# Editing a nanobody against a bacterial calcium-binding protein

How can a binder grip a surface where greasy side chains lie among charged ones and exposed backbone? This site on a calcium-binding protein from unclassified Bacteroidota posed that problem. Its strands and loops presented leucine, isoleucine and proline beside glutamate and lysine, and polar groups that lose their water on binding generally need new partners.

Target sequence: MTKSKKEEIQHRIDYEIIVDAYGDHEVKMGWYYYMEEKLNFPFTATVEIEKRNGGKEMKKVEVLKMTGDEAFGEDMRVGVAFGEYIFEVPLLSLKNIEADEGTLEAMGDWRYWKGDIEFD

Starting nanobody: QVQLVESGGGLVQAGGSLRLSCAASGFTFSYYIMAWYRQAPGKEREWVAAINNITGNTRYADSVKGRFTISRDNAKNTVYLQMNSLKPEDTAVYYCNVSLLSSSGLGKRYWGQGTQVTVSA

This is the structural model for those sequences.
């Protein structure tokens, strides 16, 4: 990720996402509403599934909606469909996201905030 | 009872078109996603297209982008898959699916019986 990209993300965080947040709860609310507005469901991602033998496997899933409410702003979760089931997984556990530009941008902002993206 | 009734499958020559329909009934959820999946012989079921019935947002698998269009008729509670420029590799049983999500964020998935699409060379 470039330095200019990092600056764009930080600007969105400071002036759009957590603007006027004065405490931990307001920061969580800012992120929840930003992500709820920006994530265009459904979209496709892969998640790591633990196999019965203890190994791990990446599976393609359909991401359906955010779960919970603004109280989960820093521990955001989504409902995903795989086979016959809908699971709740952490938003950060989503890999190889196939989505529109707005969804990808919002995911990048969240990963940056959580320290999940390294910059050059 | 949630019911999904599929129709519109059949035999068609390569390059041709088909329109699949899925009539949905038996639920009152305000938030749900409808999708088409397909399963070719000897293959795992794969996702094809999906539509958010609240926002209208659509997504497509790469193998069908530009050729297939998912749409919805809210008055009929019916989802369509318009399939153009069909190829032999599109041959499969096509399944309609709905994912019904509660306010708590979890829910259930329901499937139709499937409709056969066969594309001859």
């Amino acid at each position: 990720m470039t330095k200019s990209k990092k600056e764009e993300i930080q600007h969105r965080i400071d002036y759009e996402i957590i603007v006027d947040a004065y405490g931990d709860h307001e920061v969580k609310m800012g992120w929840y509403y930003y992500m709820e507005e920006k994530l265009n469901f459904p979209f496709t991602a892969t998640v790591e599934i633990e196999k019965r033998n203890g190994g791990k496997e990446m599976k393609k899933v359909e991401v359906l909606k955010m779960t919970g409410d603004e109280a989960f702003g820093e521990d955001m979760r989504v409902g995903v469909a795989f086979g016959e089931y809908i699971f709740e997984v952490p938003l950060l556990s989503l890999k190889n996201i196939e989505a529109d530009e707005g969804t990808l941008e919002a995911m990048g902002d969240w990963r940056y905030w959580k320290g999940d993206i390294e910059f050059d | 009872q949630v019911q999904l009734v599929e129709s519109g499958g059949g035999l068609v020559q390569a390059g041709g078109s088909l329109r699949l329909s899925c009539a949905a009934s038996g639920f009152t959820f305000s938030y749900y996603i409808m999708a088409w999946y397909r399963q070719a012989p000897g293959k795992e079921r794969e996702w094809v297209a999906a539509i958010n019935n609240i926002t209208g947002n659509t997504r497509y698998a790469d193998s069908v982008k530009g050729r297939f269009t998912i749409s919805r008729d809210n008055a009929k509670n019916t989802v369509y898959l318009q399939m153009n420029s069909l190829k032999p590799e599109d041959t499969a049983v096509y399944y309609c699916n709905v994912s019904l999500l509660s306010s708590s964020g979890l829910g259930k998935r329901y499937w139709g019986q499937g409709t056969q699409v066969t594309v001859s060379a």

Every structure and binding outcome described here was computed rather than measured.

In the starting model, the nanobody's first binding loop, CDR1, lay against target Pro42, Leu64 and Lys65. CDR2 met the target stretch from Asn40 to Phe43, while CDR3 reached from target Leu64 to Glu84 and Ile86. Each step edited the running best and was compared with it.

## Step 1: N57G

With N57G in place, predicted binding fell sharply. Asn57 in CDR2 had hydrogen-bonded to the backbone of target Asn40 and Phe41, and the variant had no reliable bound arrangement. An amide can both donate and accept hydrogen bonds, which suits exposed backbone. Glycine removed that group and may also have loosened the binder's loop.

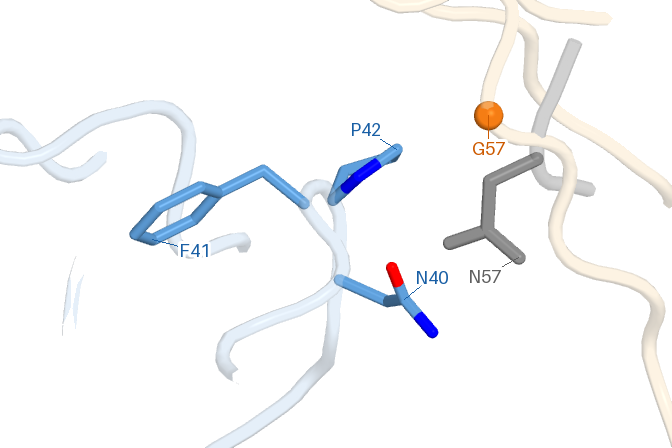
N57G beside target Asn40, Phe41 and Pro42, with the old side chain gray, the new residue orange and the target blue. Each close-up shows one of several predicted models, with close polar atoms joined by dashes; some don't hold up in repeat predictions, and the text doesn't count them.

## Step 2: T58A

With T58A, the binder was predicted to hold the target more firmly. Neither threonine nor alanine at this CDR2 position kept a lasting contact with the target, although framework Trp47 newly rested against target Thr44. The effect was probably indirect, perhaps a shift in how the binder settled. T58A was carried forward.

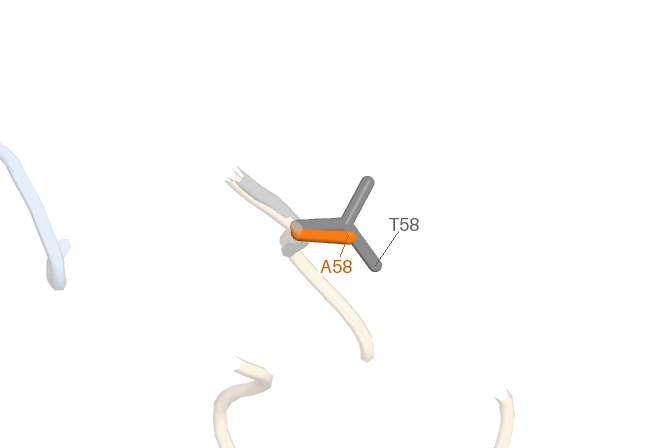
T58A, with no target residue near enough to be drawn.

## Step 3: N57G/S103G

If N57G/S103G was made, the binder was expected to bind far worse. Binder Asn57 by now bonded to the backbone of target Pro42 as well as Asn40 and Phe41, whereas Ser103 in CDR3 only grazed target Lys65. The variant could not be placed with confidence. Given step 1, losing the amide was probably enough to explain this.

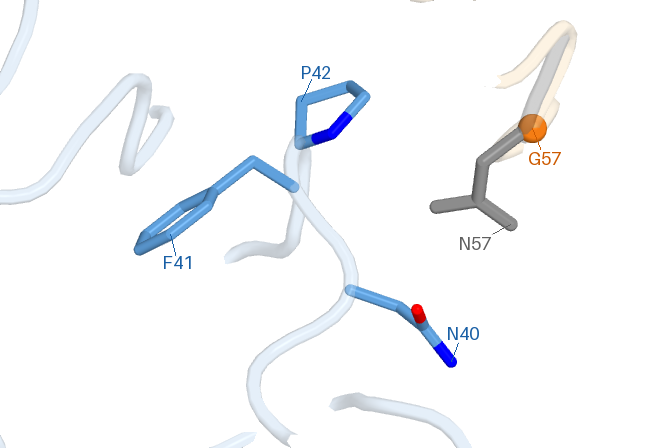
N57G laid onto the earlier pose, beside target Asn40, Phe41 and Pro42.

## Step 4: I33M/N57W

Assessed for binding, the I33M/N57W variant was predicted to be much weaker than the running best. Ile33 in CDR1 had nestled against target Pro42 and Leu64, while binder Asn57 held the target's loop backbone. No dependable complex emerged after the edits. Methionine is more flexible than isoleucine, and tryptophan cannot mimic a small amide, so either could have contributed.

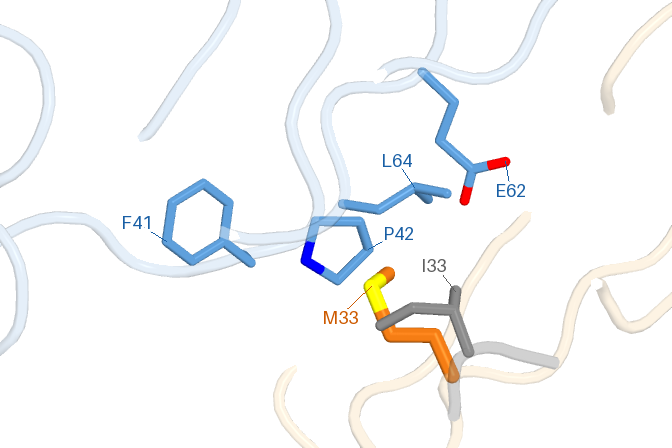
I33M overlaid on the earlier pose, with target Phe41, Pro42, Glu62 and Leu64.

## Step 5: G105N/K108I

Should G105N/K108I be adopted, the prediction ran, the target would be held more weakly. In CDR3, Gly105 had brushed target Thr67, Gly79 and Ile86, whereas asparagine brushed only Lys65. Binder position 108 stayed in faint contact with target Ile86. The backbone of binder Ser102 gained a hydrogen bond to target Lys65, but binder Arg109 lost its packing against target Tyr85. This suggested an unfavorable rearrangement of the loop, which neither edit could be singled out as causing.

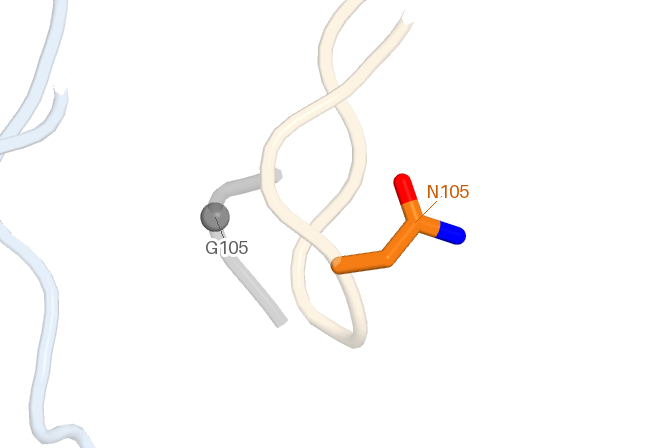
G105N with the old binder laid onto the new pose and no target residue close enough to draw.

## Step 6: R59K/G105D

With R59K/G105D in place, computed binding dropped steeply. Arg59 in CDR2 had lain against target Pro42 and Ala99 and hydrogen-bonded to the backbone of target Glu98, while binder Gly105 made only light contacts. The variant found no convincing position. Lysine lacks arginine's flat, many-donor head, and aspartate adds charge while restricting a backbone that glycine leaves free, so both were plausible causes.

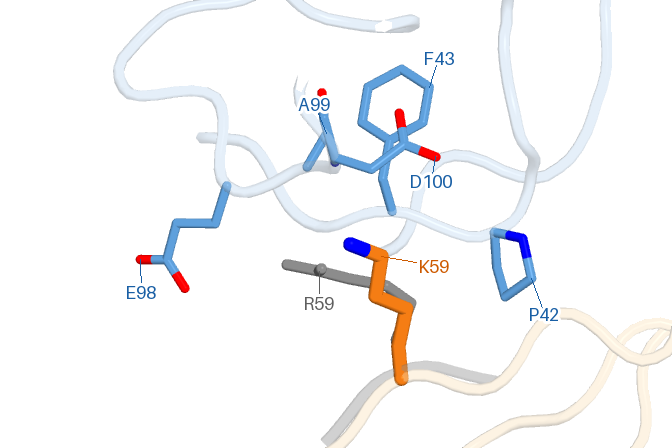
R59K near target Pro42, Phe43, Glu98, Ala99 and Asp100.

## Step 7: Y31V/N57Y

With Y31V/N57Y, the modelled binder held the target far less firmly. Tyr31 in CDR1 had hydrogen-bonded to the backbone of target Leu64 and leaned on target Lys65. Valine offers less reach and no polar side-chain group, and tyrosine probably fitted poorly where binder Asn57 had met the target backbone. The new contacts were too uncertain to separate these effects.

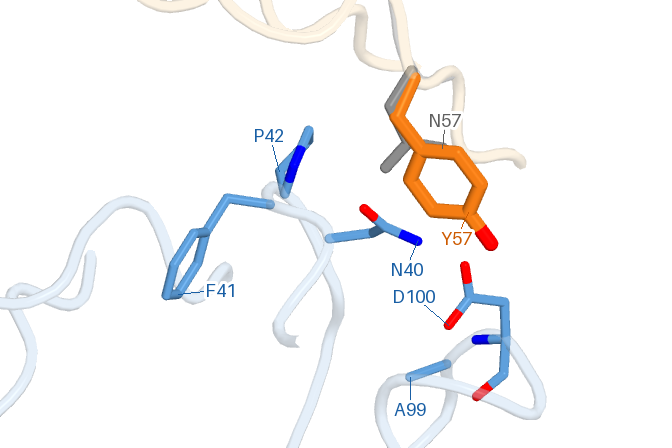
N57Y superimposed on the earlier pose, near target Asn40, Phe41, Pro42, Ala99 and Asp100.

## Step 8: I33F/L106Y

If I33F/L106Y was introduced, much worse binding was expected. Binder Ile33 had fitted against target Pro42 and Leu64, and Leu106 in CDR3 had just reached target Glu88. With the aromatic replacements, no binding geometry was well supported. Phenylalanine may have crowded the nonpolar patch, although tyrosine could also have displaced CDR3.

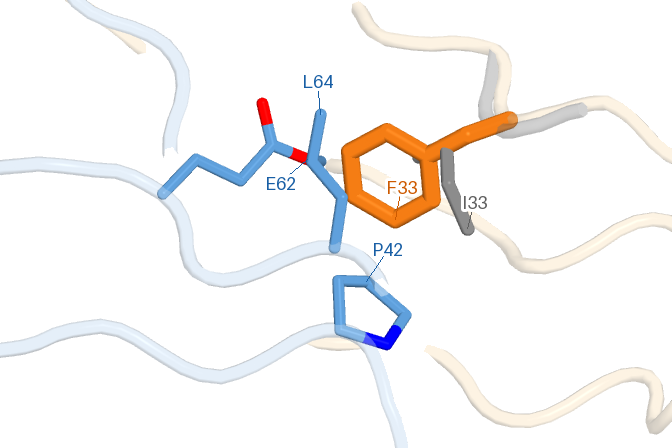
I33F laid onto the earlier pose, beside target Pro42, Glu62 and Leu64.

## Step 9: Y31I/G105Q

In the prediction, the Y31I/G105Q variant bound much less strongly than the running best. It replaced the binder tyrosine that met target Leu64 and Lys65 and the glycine near target Thr67 and Ile86, and its placement was unresolved. Asparagine, aspartate and glutamine at binder position 105 had all accompanied losses. That hinted at a need for glycine's smallness or flexibility, but each had come with another edit.

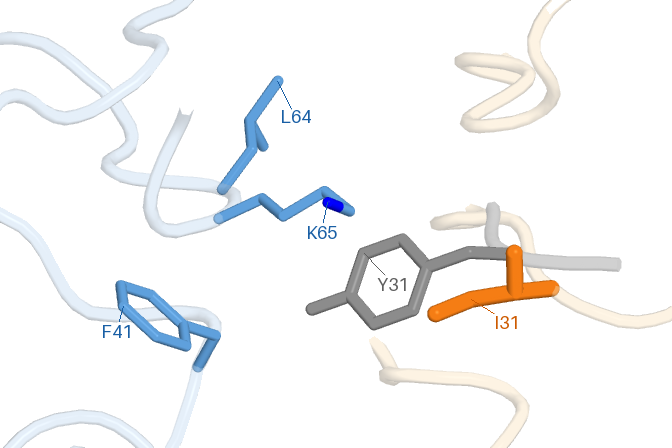
Y31I overlaid on the earlier pose, with target Phe41, Leu64 and Lys65.

## Step 10: A50G/S102E

Should A50G/S102E be adopted, the target was predicted to be held more tightly. Position 50 in CDR2 skimmed target Pro42 and Glu62 both before and after. Ser102 in CDR3 had lightly touched target Lys65, but glutamate made no persistent contact, so there was no sign of a salt bridge.

The larger changes lay elsewhere. Binder Trp47 now packed against target Glu62, the backbone of binder Gly105 hydrogen-bonded to target Lys65, and binder Leu106 settled on target Phe87. In exchange, binder Tyr31 stopped packing against target Lys65, and binder Leu101 against target Ile86. The interface seemed to have reseated, through either edit or both. Both joined T58A in the running best.

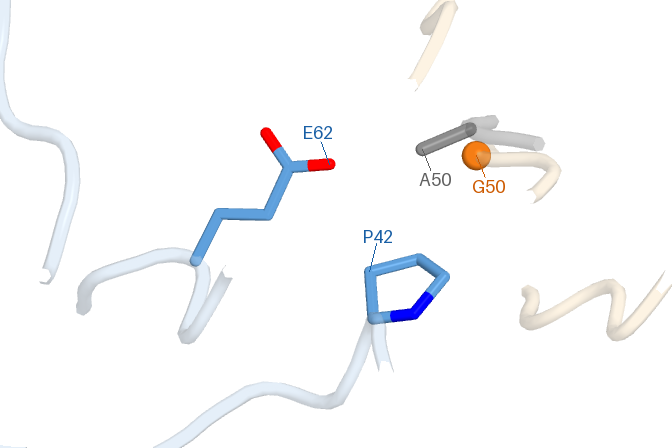
A50G beside target Pro42 and Glu62.

## Step 11: N57E/L101E

With N57E/L101E in place, predicted binding fell a long way. Leu101 in CDR3 had covered target Leu64 and Lys65, and binder Asn57 had both bonded to the loop backbone and rested on target Asn40. No trustworthy complex remained. Charged glutamate cannot donate hydrogen bonds from its side chain and is costly to bury beside leucine, so it may have suited neither position.

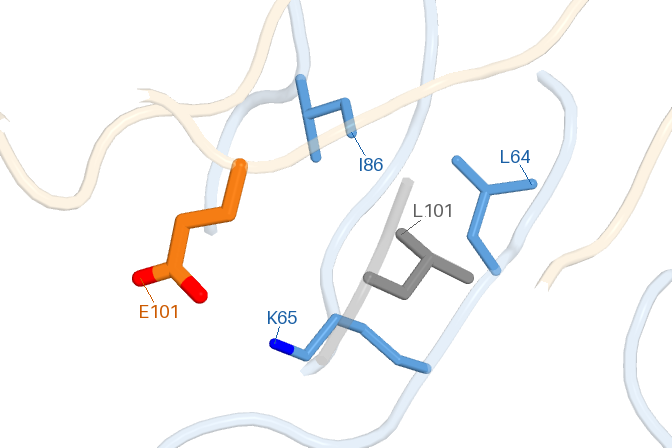
L101E superimposed on the earlier pose, near target Leu64, Lys65 and Ile86.

## Step 12: S99T/K108E

With S99T/K108E, the binder was computed to hold the target much less firmly. In CDR3, Ser99 had only grazed target Leu64 and Ile86, and Lys108 only target Ile86. The variant had no clear placement, and such slight contacts did not explain so large a loss. Crowding by threonine or repulsion between glutamate and the acidic target were possibilities.

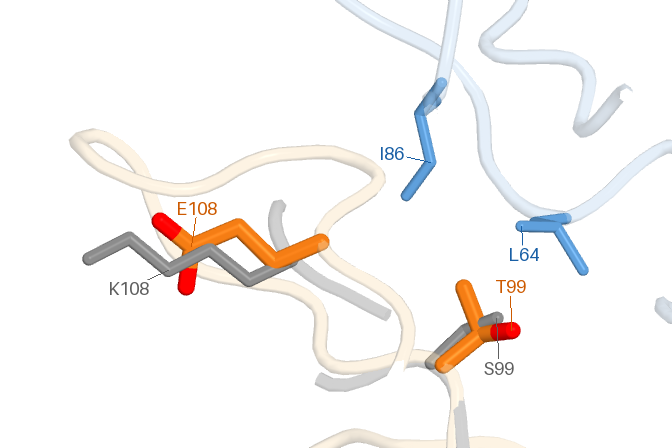
S99T/K108E laid onto the earlier pose, with target Leu64 and Ile86.

## Step 13: R59T

If R59T was made, the binder was expected to bind about equally well. In the running best, binder Arg59 rested on target Ala99 without its earlier hydrogen bond. Threonine instead made glancing contact with target Pro42 and Phe43. A long, positive side chain thus seemed dispensable in this setting. The edit was not carried forward.

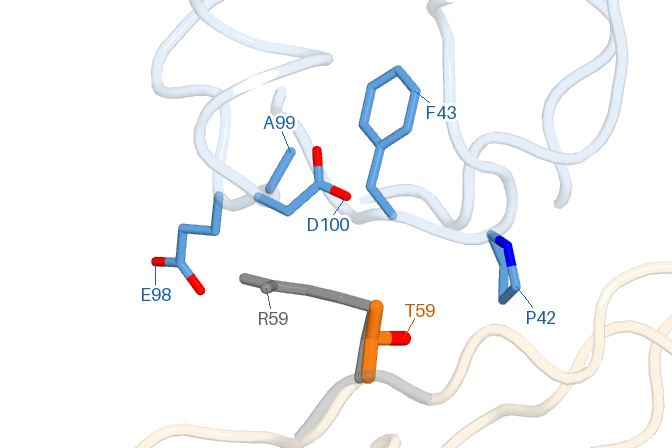
R59T among target Pro42, Phe43, Glu98, Ala99 and Asp100.

## Step 14: I33M/G50H

When its binding was modelled, the I33M/G50H variant came out far weaker than the running best. Binder Ile33 had packed against target Phe41, Pro42 and Leu64, with binder Gly50 close to target Pro42 and Glu62. The variant's position could not be established. Histidine may have needed more room than was available, and methionine may have matched the patch less closely than isoleucine.

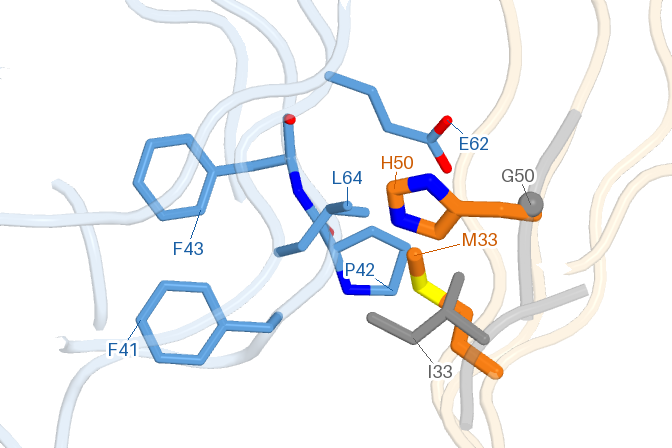
I33M/G50H overlaid on the earlier pose, near target Phe41, Pro42, Phe43, Glu62 and Leu64.

## Step 15: N57G/L106A

Should N57G/L106A be adopted, a far weaker hold on the target was predicted. Binder Leu106 had come to lie across target Thr67, Ile86, Phe87 and Glu88, a surface too broad for alanine to cover. The variant lacked a credible bound structure. Since N57G had been damaging alone, the leucine's own contribution remained unknown.

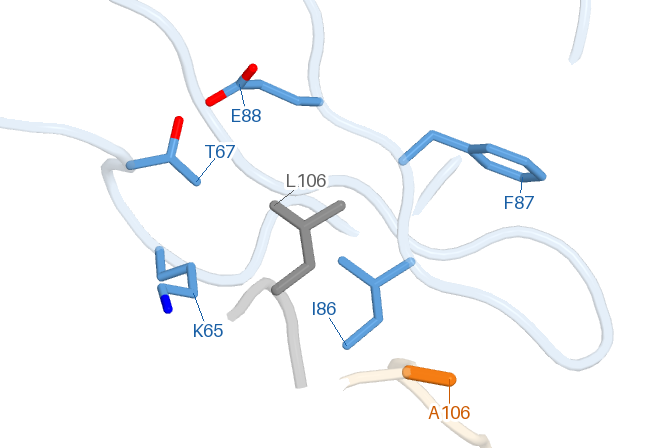
L106A superimposed on the earlier pose, with target Lys65, Thr67, Ile86, Phe87 and Glu88.

## Step 16: G50M/N52R

With G50M/N52R in place, modelled binding declined sharply. Asn52 in CDR2 had hydrogen-bonded to the backbone of target Phe41, and binder Gly50 had skimmed target Pro42 and Glu62. No reliable arrangement was found with the longer side chains, either of which could have pushed CDR2 away from the target loop.

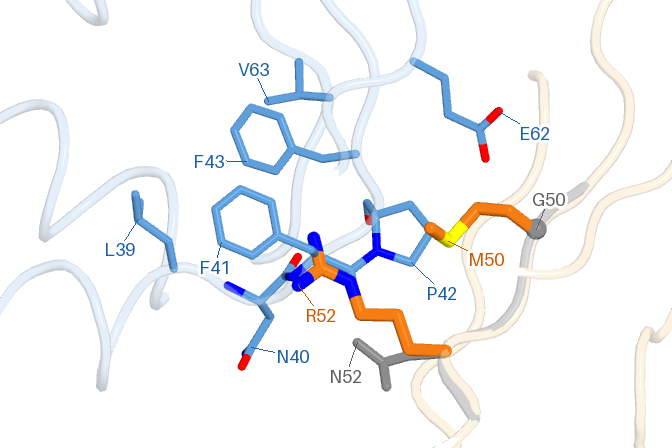
G50M/N52R laid onto the earlier pose, near target Asn40, Phe41, Pro42, Phe43 and Glu62.

## The resulting design

The best design overall carried A50G/T58A/S102E. It was predicted to bind far better than the starting nanobody, with moderate confidence in the modelled interface.

Final sequence: QVQLVESGGGLVQAGGSLRLSCAASGFTFSYYIMAWYRQAPGKEREWVAGINNITGNARYADSVKGRFTISRDNAKNTVYLQMNSLKPEDTAVYYCNVSLLESSGLGKRYWGQGTQVTVSA

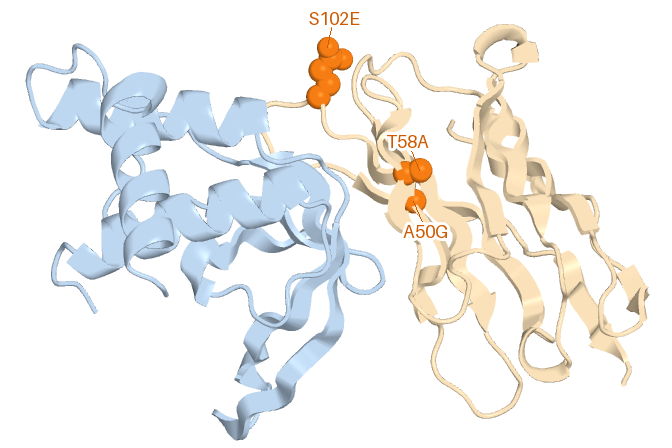
The whole final complex, with the target pale blue, the binder pale orange and side chains that differ from the start as orange spheres.

## What this target wanted from a binder

The predictions favored small amides at binder positions 52 and 57, facing the backbone of the target's Asn40 to Pro42 loop. The evidence was firmest for Asn57, whose replacement was costly even alone. Branched nonpolar side chains supplied much of the packing: binder Ile33 and Leu101 around target Leu64, and binder Leu106 across target Ile86 and Phe87.

Binder Tyr31 bonded to the backbone of target Leu64, and the backbone of binder Gly105 to target Lys65. Other contacts came from positions that were never edited. Framework Tyr37 and Trp47 hydrogen-bonded to target Glu62, framework Trp111 did so to target Glu84, and binder Arg109 lay along the target turn from Ala81 to Ile86. Binder Asp62 sat near the like-charged target Glu98, a possible liability.

Around these contacts, the predictions favored alanine at binder position 58 and the pairing of Gly50 with Glu102, and they tolerated threonine at 59. They argued against replacing Asn57 and, less certainly because those edits came in pairs, against bulk at 50 or 52, reshaping Ile33, replacing Tyr31 or Gly105, and placing acids at 101 or 108. The predicted gains came from residues with little or no target contact, while the side chains that carried the interface were kept.